# Mutating a nanobody against a type II PCP domain protein

The surface this nanobody covered on its target, a type II PCP domain protein from Actinomycetes, was mostly helical. It combined a hydrophobic patch of valine, isoleucine and phenylalanine with a charged stretch of arginines and acidic residues. All structures and binding outcomes here came from computation, and none was measured.

Target sequence: MPERDSHDSSTALIEKRVAEIWQDVLGMPDGTCDGTFFQLRGQSISAVRITGRIEDDLGIVVDVGVLFEDPDLAAFTREVLAARGAEGVAAGAGD

Starting nanobody: QVQLQESGGGLVQPGGSLRLSCAASGFTSDHIYMSWVRQAPGEGREWVSSIRWSRGTTFYAKSVKGRFTIARDNVKNTLYLLMDSLKSDDTAVYYCAKVDPYLPPDRDSWGQGTQVTVSS

Folding the sequences together gives this model.
Amino acid sequence: MPERDSHDSSTALIEKRVAEIWQDVLGMPDGTCDGTFFQLRGQSISAVRITGRIEDDLGIVVDVGVLFEDPDLAAFTREVLAARGAEGVAAGAGD
Amino acid sequence: QVQLQESGGGLVQPGGSLRLSCAASGFTSDHIYMSWVRQAPGEGREWVSSIRWSRGTTFYAKSVKGRFTIARDNVKNTLYLLMDSLKSDDTAVYYCAKVDPYLPPDRDSWGQGTQVTVSS
Repeated sequence: MPERDSHDSSTALIEKRVAEIWQDVLGMPDGTCDGTFFQLRGQSISAVRITGRIEDDLGIVVDVGVLFEDPDLAAFTREVLAARGAEGVAAGAGD
Repeated sequence: QVQLQESGGGLVQPGGSLRLSCAASGFTSDHIYMSWVRQAPGEGREWVSSIRWSRGTTFYAKSVKGRFTIARDNVKNTLYLLMDSLKSDDTAVYYCAKVDPYLPPDRDSWGQGTQVTVSS
């Protein structure tokens, strides 16, 4: 556990950037991030926008489909962090 | 100016296969995602599949995973959707879309759609 704790700065940067992208794409006024993807009026192409910017900004490939499970920001951020950890295991293997 | 044209739709029996094509012009950005989105009568648009154009990374909705394959041809600038094991629930108009995630939604390009009908 110690090495994961000692590089918390990269995790914090991921969390911050994910929150910024979430807010920008879902068009929330005044920085409101409360609510799930569908409650914030997310739809088919906004999911692609969110995951596309995450891949381009952070190098993390996130399954677009996770947004259609209707996560809130906290749950989606956990999916992004999990995708970082899984990049060399299964997700890049083909499908 | 990007223009998208879908083709390959038609009438097919359940269990059948179709290949949809989406001819595109004017690709320039490393950020581009190409997507298939479908709309059944009386329903909203449903995301089907996407591909990161530059890297080839693919994504699928749960409802089509294992049956549909998205593919691209960088030489012809053509997006494909290979549909196998078709079911009546797959009946819809299928649209391709070009999305740059860093541009506003009004900069997205959409085709006119191609009808897929799965009926015995």

Residues are numbered sequentially along each chain, not by an antibody scheme. The binder used its three variable loops, CDR1 to CDR3, and part of its framework. Each mutant was made from the incumbent, the best design so far, and compared with it.

## Y to R at position 102

Changing Y to R at position 102 was predicted to make the binder more potent at binding the target. This CDR3 tyrosine had rested against target R53 and D56 and hydrogen-bonded to D57, whereas arginine only grazed D56. Elsewhere, binder R55 gained a salt bridge to target E55. Positive charge may have suited this acidic neighborhood, though the direct contacts did not explain the gain. The mutant became the incumbent.

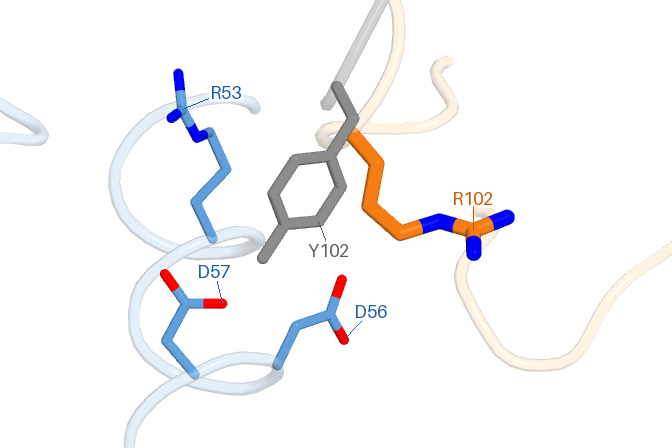
Y to R at position 102 near target R53, D56 and D57, with the old side chain gray, the new one orange and target residues blue. These views use one predicted model apiece and draw its polar contacts as dashes; the text follows the consensus of the predictions, so the two can differ.

## Y to F at position 33, S to P at position 50

Y to F at position 33 with S to P at position 50 gave a large loss in predicted affinity. Binder Y33, in CDR1, had contacted target V48 and G52 and hydrogen-bonded to E55, while S50, in CDR2, had brushed target V48. The mutant could not be placed reliably on the target and was dropped. Proline may have distorted the backbone, but its effect was not isolated.

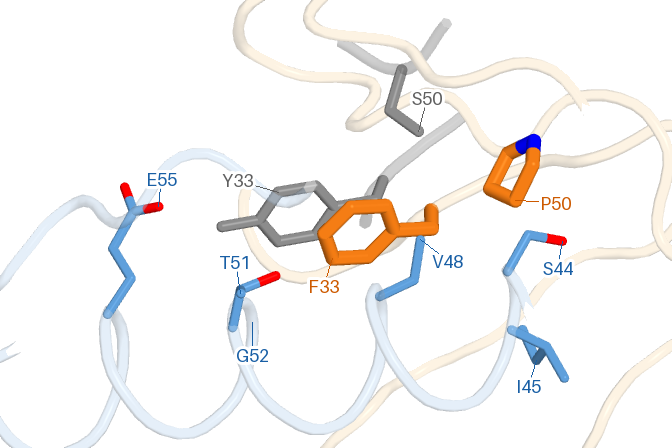
Y to F at position 33 and S to P at position 50, near target V48, G52 and E55.

## T to R at position 57

In the model, T to R at position 57 seemed to leave complex formation about unaffected. The CDR2 threonine had scarcely reached target V61; arginine lay against it and formed a salt bridge with E55. Binder R52 and R55 already paired with that glutamate, so another partner perhaps added little. The incumbent stood.

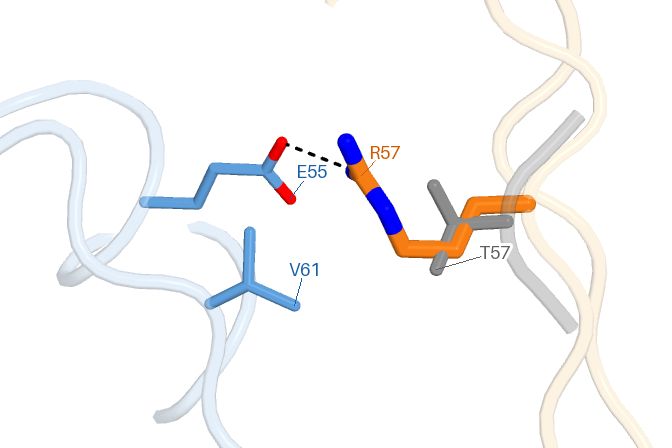
T to R at position 57, with target E55 and V61.

## T to K at position 58, P to V at 101, R to Y at 102

The sequence containing T to K at position 58, P to V at 101 and R to Y at 102 was predicted to bind about as tightly as the incumbent. Position 58, in CDR2, made no lasting contact either way. In CDR3, valine kept proline's packing against target R49, G52 and R53 and added a backbone hydrogen bond to R53. Tyrosine recovered its original contacts, while binder R55 lost its salt bridge. Gains and losses may have canceled, and nothing was kept.

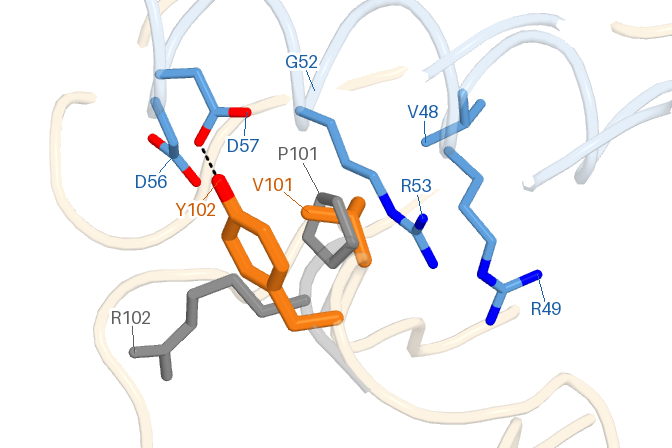
P to V at position 101 and R to Y at position 102, near target R49, G52, R53, D56 and D57.

## P to E at position 105

P to E at position 105 was predicted to be roughly neutral for binding. The CDR3 proline had leaned on target R49, whereas glutamate only skimmed Q43 and R49. Opposite charges sat close together without forming a salt bridge, and the proline stayed.

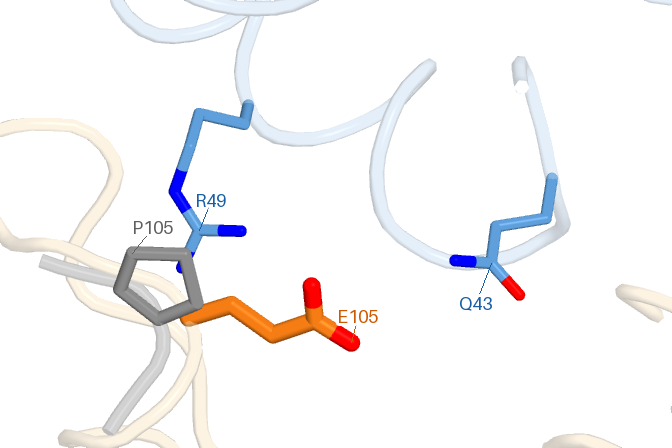
P to E at position 105, with target Q43 and R49.

## F to M at position 59, R to Y at position 102

Predicted binding was severely impaired by F to M at position 59 with R to Y at position 102. Binder F59, in CDR2, had covered target V61, D63 and V64, and R102 had grazed target D56. No dependable complex emerged for this mutant, which was discarded. Flexible methionine may have replaced the flat ring poorly, although the mutant also undid the earlier gain at 102.

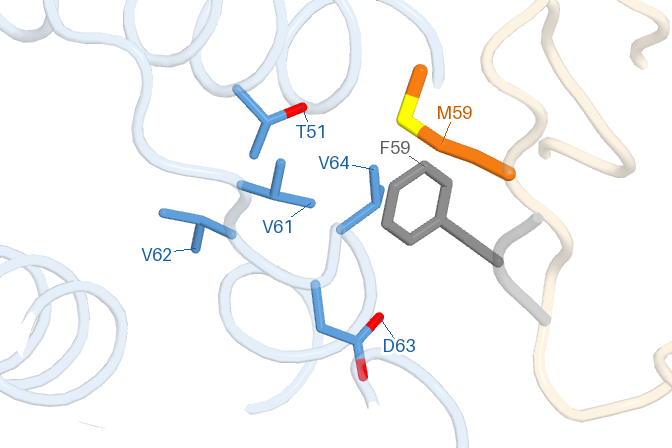
F to M at position 59, near target V61, D63 and V64.

## L to Q at position 103, P to L at position 105

L to Q at position 103 with P to L at position 105 was expected to make a less potent binder. Glutamine preserved the backbone hydrogen bond from CDR3 to target R49, but leucine at 105 settled against target I45 instead of R49. The loop may have shifted unfavorably. Neither mutation was carried forward.

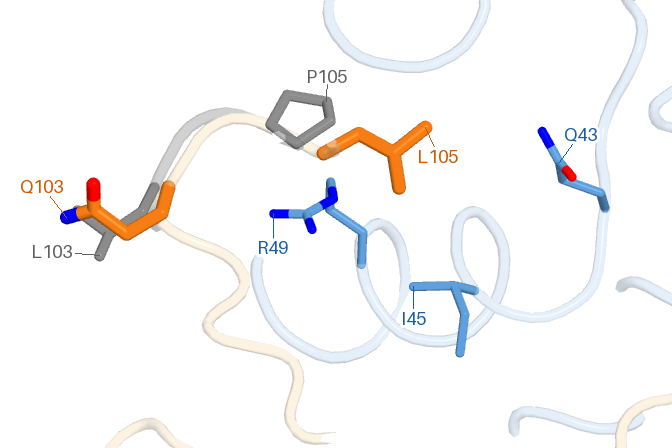
L to Q at position 103 and P to L at position 105, with target Q43, I45 and R49.

## P to A at position 104

P to A at position 104 brought essentially no change in computed affinity. Both residues made only glancing contact with target R49, suggesting that this CDR3 ring contributed little. The incumbent remained.

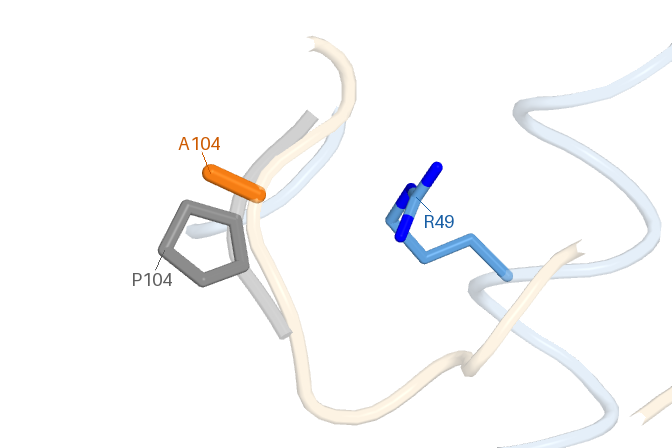
P to A at position 104, with target R49.

## T to I at position 57

T to I at position 57 appeared to leave modeled complex formation much as it was. Isoleucine turned threonine's marginal contact with target V61 into hydrophobic packing, apparently too small a benefit to matter. It was not adopted.

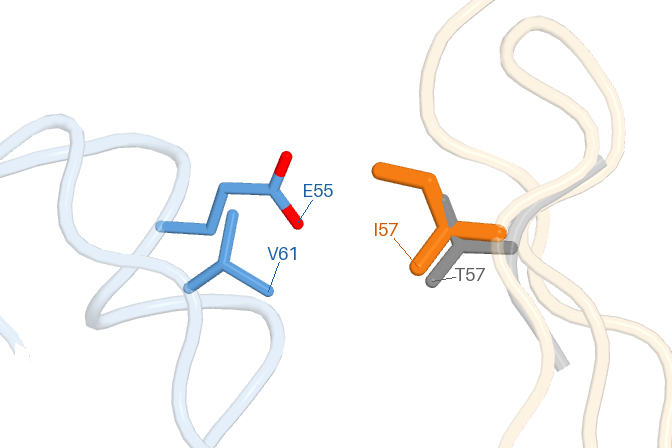
T to I at position 57, with target E55 and V61.

## A to Y at position 97

The sequence containing A to Y at position 97 was predicted to bind more loosely. At the base of CDR3, alanine had just reached target I45. Tyrosine pressed against it, and binder W47 and P101 gained backbone hydrogen bonds to target S44 and R49, respectively. However, binder V99 lost its packing against target I45, so the bulky ring may have disturbed an existing fit. Alanine stayed.

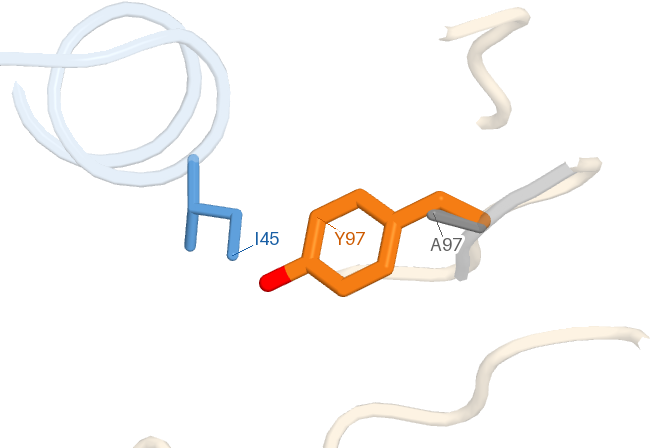
A to Y at position 97, with target I45.

## D to E at position 30, R to Y at position 102

D to E at position 30 with R to Y at position 102 was predicted to be detrimental to binding. Neither acid at 30, in CDR1, engaged the target steadily. Tyrosine replaced arginine's light touch with its former contacts to target R53, D56 and D57. The loss agreed with the first mutant's preference for arginine, though position 30 could have contributed. Both mutations were dropped.

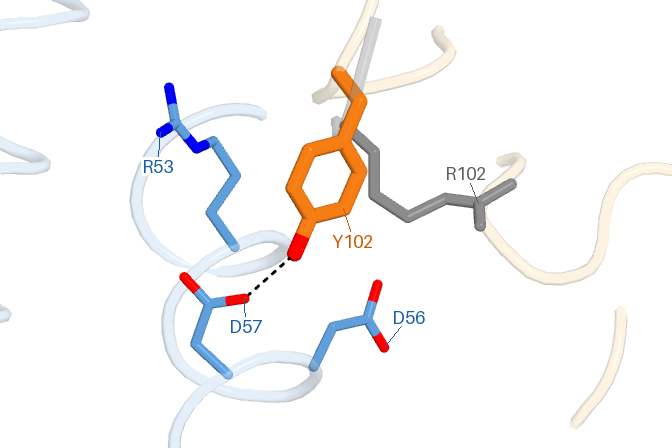
R to Y at position 102, with target R53, D56 and D57.

## F to I at position 59, P to E at position 104

With F to I at position 59 and P to E at position 104, computed binding was greatly impaired. Binder F59 had lain across target V61, D63 and V64, while P104 hardly met target R49. The mutant had no trustworthy placement and was set aside. Since position 104 had tolerated alanine, losing the aromatic ring seemed the likelier cause, though glutamate was never tested alone there.

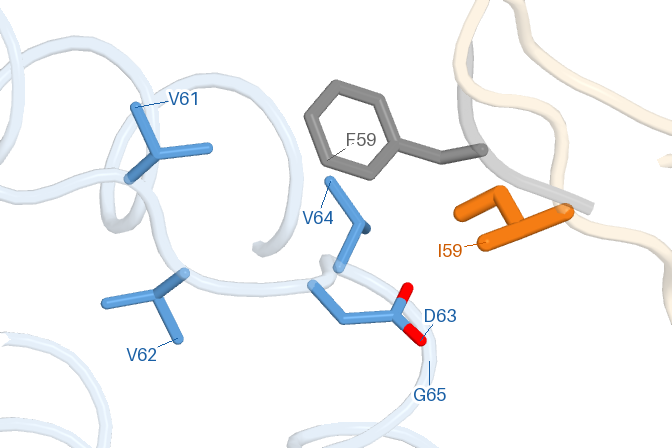
F to I at position 59, near target V61, D63 and V64.

## S to G at position 50, D to S at position 100

S to G at position 50 with D to S at position 100 was predicted to render the binder far less potent. Glycine gave up a faint contact with target V48, and binder W47 lost its packing against target G65. In CDR3, serine made a backbone hydrogen bond to target R49, which aspartate had only brushed. Binder R102 also gained a salt bridge and a hydrogen bond with target D56. Glycine may have loosened the support for W47, but the contacts did not account for so large a loss. The incumbent held.

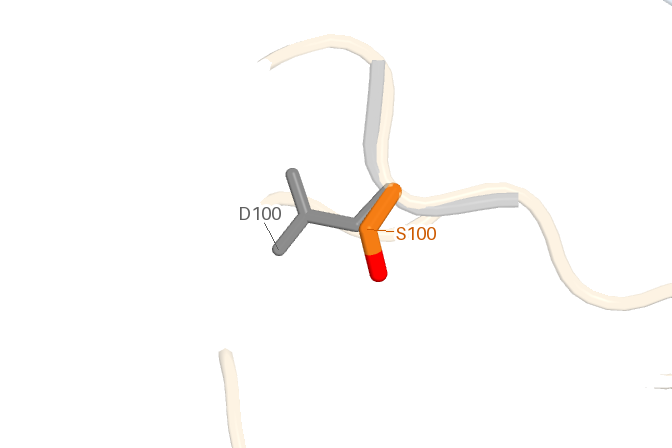
D to S at position 100, with no target residue close enough to draw.

## F to L at position 59, D to P at position 100

F to L at position 59 with D to P at position 100 produced a steep loss in predicted affinity. The mutations removed the ring covering target V61, D63 and V64 and an aspartate beside target R49, and the resulting complex was too uncertain to interpret. Poorer packing, a constrained CDR3 backbone or both could have been responsible. Neither mutation was kept.

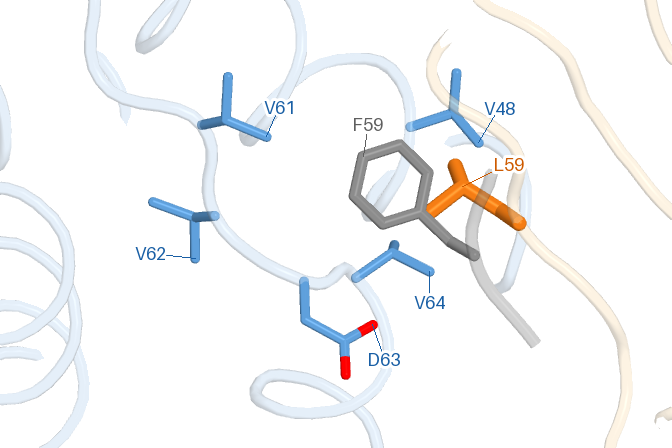
F to L at position 59, near target V48, V61, D63 and V64.

## V to D at position 99, R to Y at position 102

V to D at position 99 with R to Y at position 102 seemed to strongly disfavor complex formation in the model. Binder V99, in CDR3, had nestled against target I45 and V48, with R102 just reaching target D56. No reliable binding arrangement was found, and the mutant was rejected. Burying a charge against hydrophobic residues is costly and probably compounded the reversion at 102.

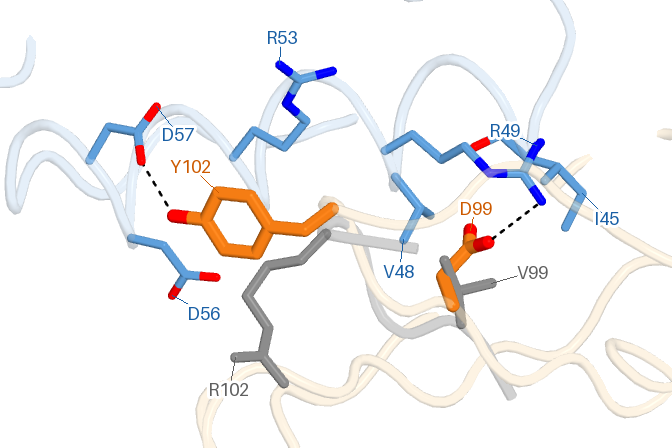
V to D at position 99 and R to Y at position 102, near target I45, V48, R53 and D56.

## L to W at position 103

The sequence containing L to W at position 103 bound with about the same predicted tightness. Both residues hydrogen-bonded to target R49 through the backbone, an interaction that need not depend on side-chain size. Leucine was retained.

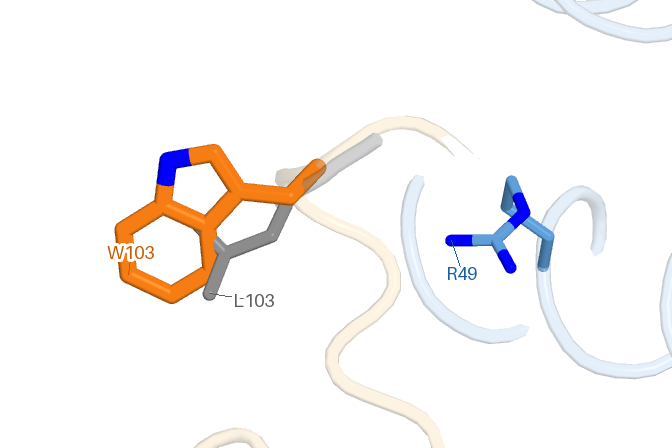
L to W at position 103, with target R49.

## Y to F at position 33, P to V at position 101

Y to F at position 33 with P to V at position 101 was predicted to benefit binding. Phenylalanine still met target V48 and G52 but, lacking a hydroxyl, lost the hydrogen bond to E55. Valine kept proline's contacts, reached target V48 and added a backbone hydrogen bond to R53. A closer hydrophobic fit may have helped, though neither mutation could be credited alone. This mutant became the incumbent.

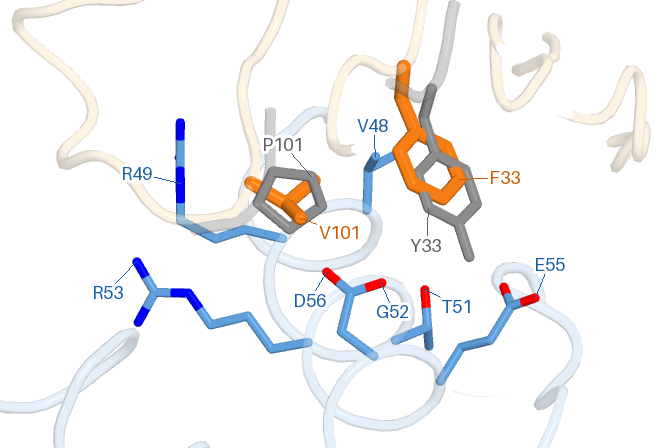
Y to F at position 33 and P to V at position 101, near target V48, G52, R53 and E55.

## F to T at position 33, T to R at 57, P to G at 104

Predicted binding improved with F to T at position 33, T to R at 57 and P to G at 104. The smaller T33 held target V48 but not G52. Position 57, lacking stable contact in the incumbent, now formed a salt bridge with target E55 and rested on V61. Glycine, like proline, only skimmed target R49.

Binder L103 gained a backbone hydrogen bond to target R53, while binder R52, V101 and P105 lost packing against target E55, V48 and R49, respectively. R57 alone had been neutral earlier, so the gain may have depended on the loops settling differently together. All three mutations were carried forward.

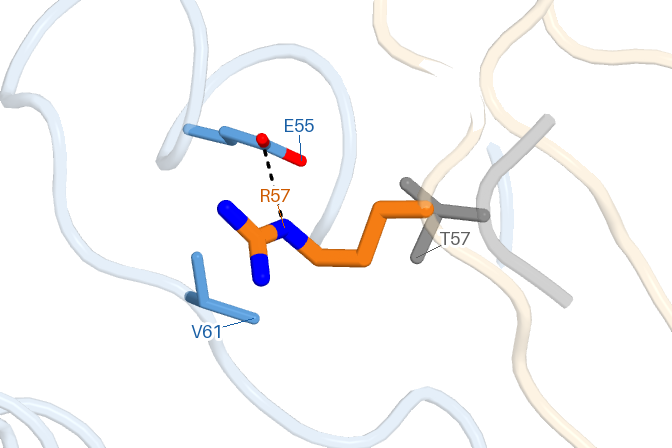
T to R at position 57, with target E55 and V61.

## R to K at position 55, R to T at 57, R to Y at 102

R to K at position 55, R to T at 57 and R to Y at 102 were together expected to leave the binder about equally potent. In CDR2, lysine preserved the salt bridge to target E55, whereas threonine only brushed E55 and V61. Arginine at 102 had grazed target R53; tyrosine lay against R53, D56 and D57 and hydrogen-bonded to D57. Binder L103 lost its bond to target R53. These changes may have offset one another, and the incumbent stood.

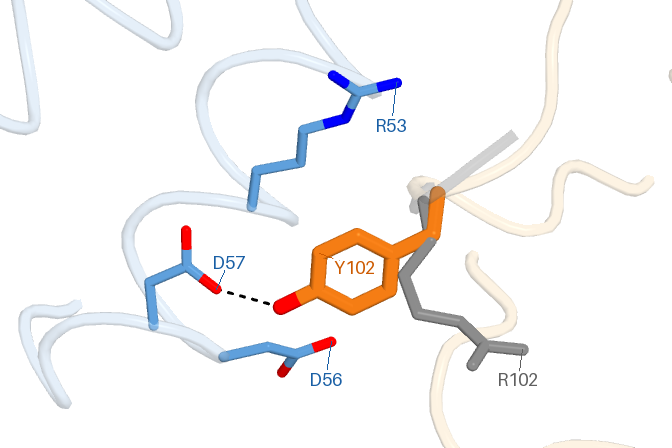
R to Y at position 102, with target R53, D56 and D57.

## The final design

The best design carried Y to T at position 33, T to R at 57, P to V at 101, Y to R at 102 and P to G at 104. Its predicted binding was far better than that of the starting nanobody, and its interface was modeled with confidence.

Final sequence: QVQLQESGGGLVQPGGSLRLSCAASGFTSDHITMSWVRQAPGEGREWVSSIRWSRGRTFYAKSVKGRFTIARDNVKNTLYLLMDSLKSDDTAVYYCAKVDVRLGPDRDSWGQGTQVTVSS

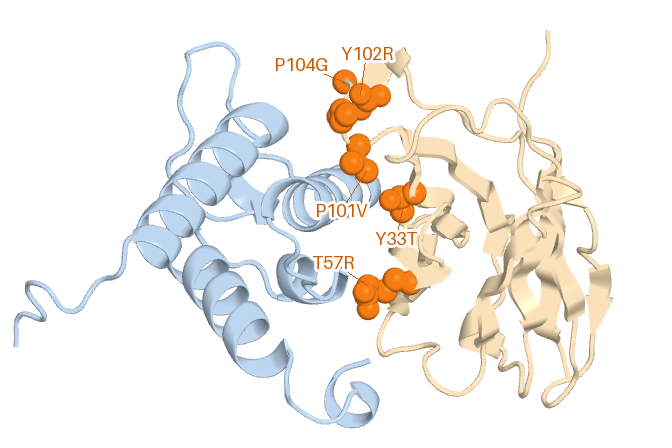
The final complex, with the target pale blue, the binder pale orange and side chains that differ from the start as orange spheres.

## What this target wants from a binder

The predictions favored hydrophobic cover for the target's nonpolar patch. Binder F59 lay over target V61, D63 and V64, framework W47 over target S44, V64, G65 and F68, and binder V99 and W110 against target I45. The tryptophans were never varied, so their importance was inferred from contacts alone.

Around that patch, the favored design matched charges. Binder R52, R55 and R57 surrounded target E55, binder R52 and H31 engaged target D56, and binder D108 paired with target R49. In CDR3, V101 and L103 made backbone hydrogen bonds to the target's arginines. Arginine was preferred to tyrosine at 102 when compared directly, despite touching less. Position 33 needed no aromatic ring in the final setting, and 57, 103, 104 and 105 tolerated the single mutations tried.

The predictions disfavored a bulky ring at 97 and every mutant that replaced F59, put aspartate at 99, or altered S50 or D100, although those latter changes always came with another mutation. Overall, they favored preserving the hydrophobic fit and its surrounding charge pairs over simply adding contacts.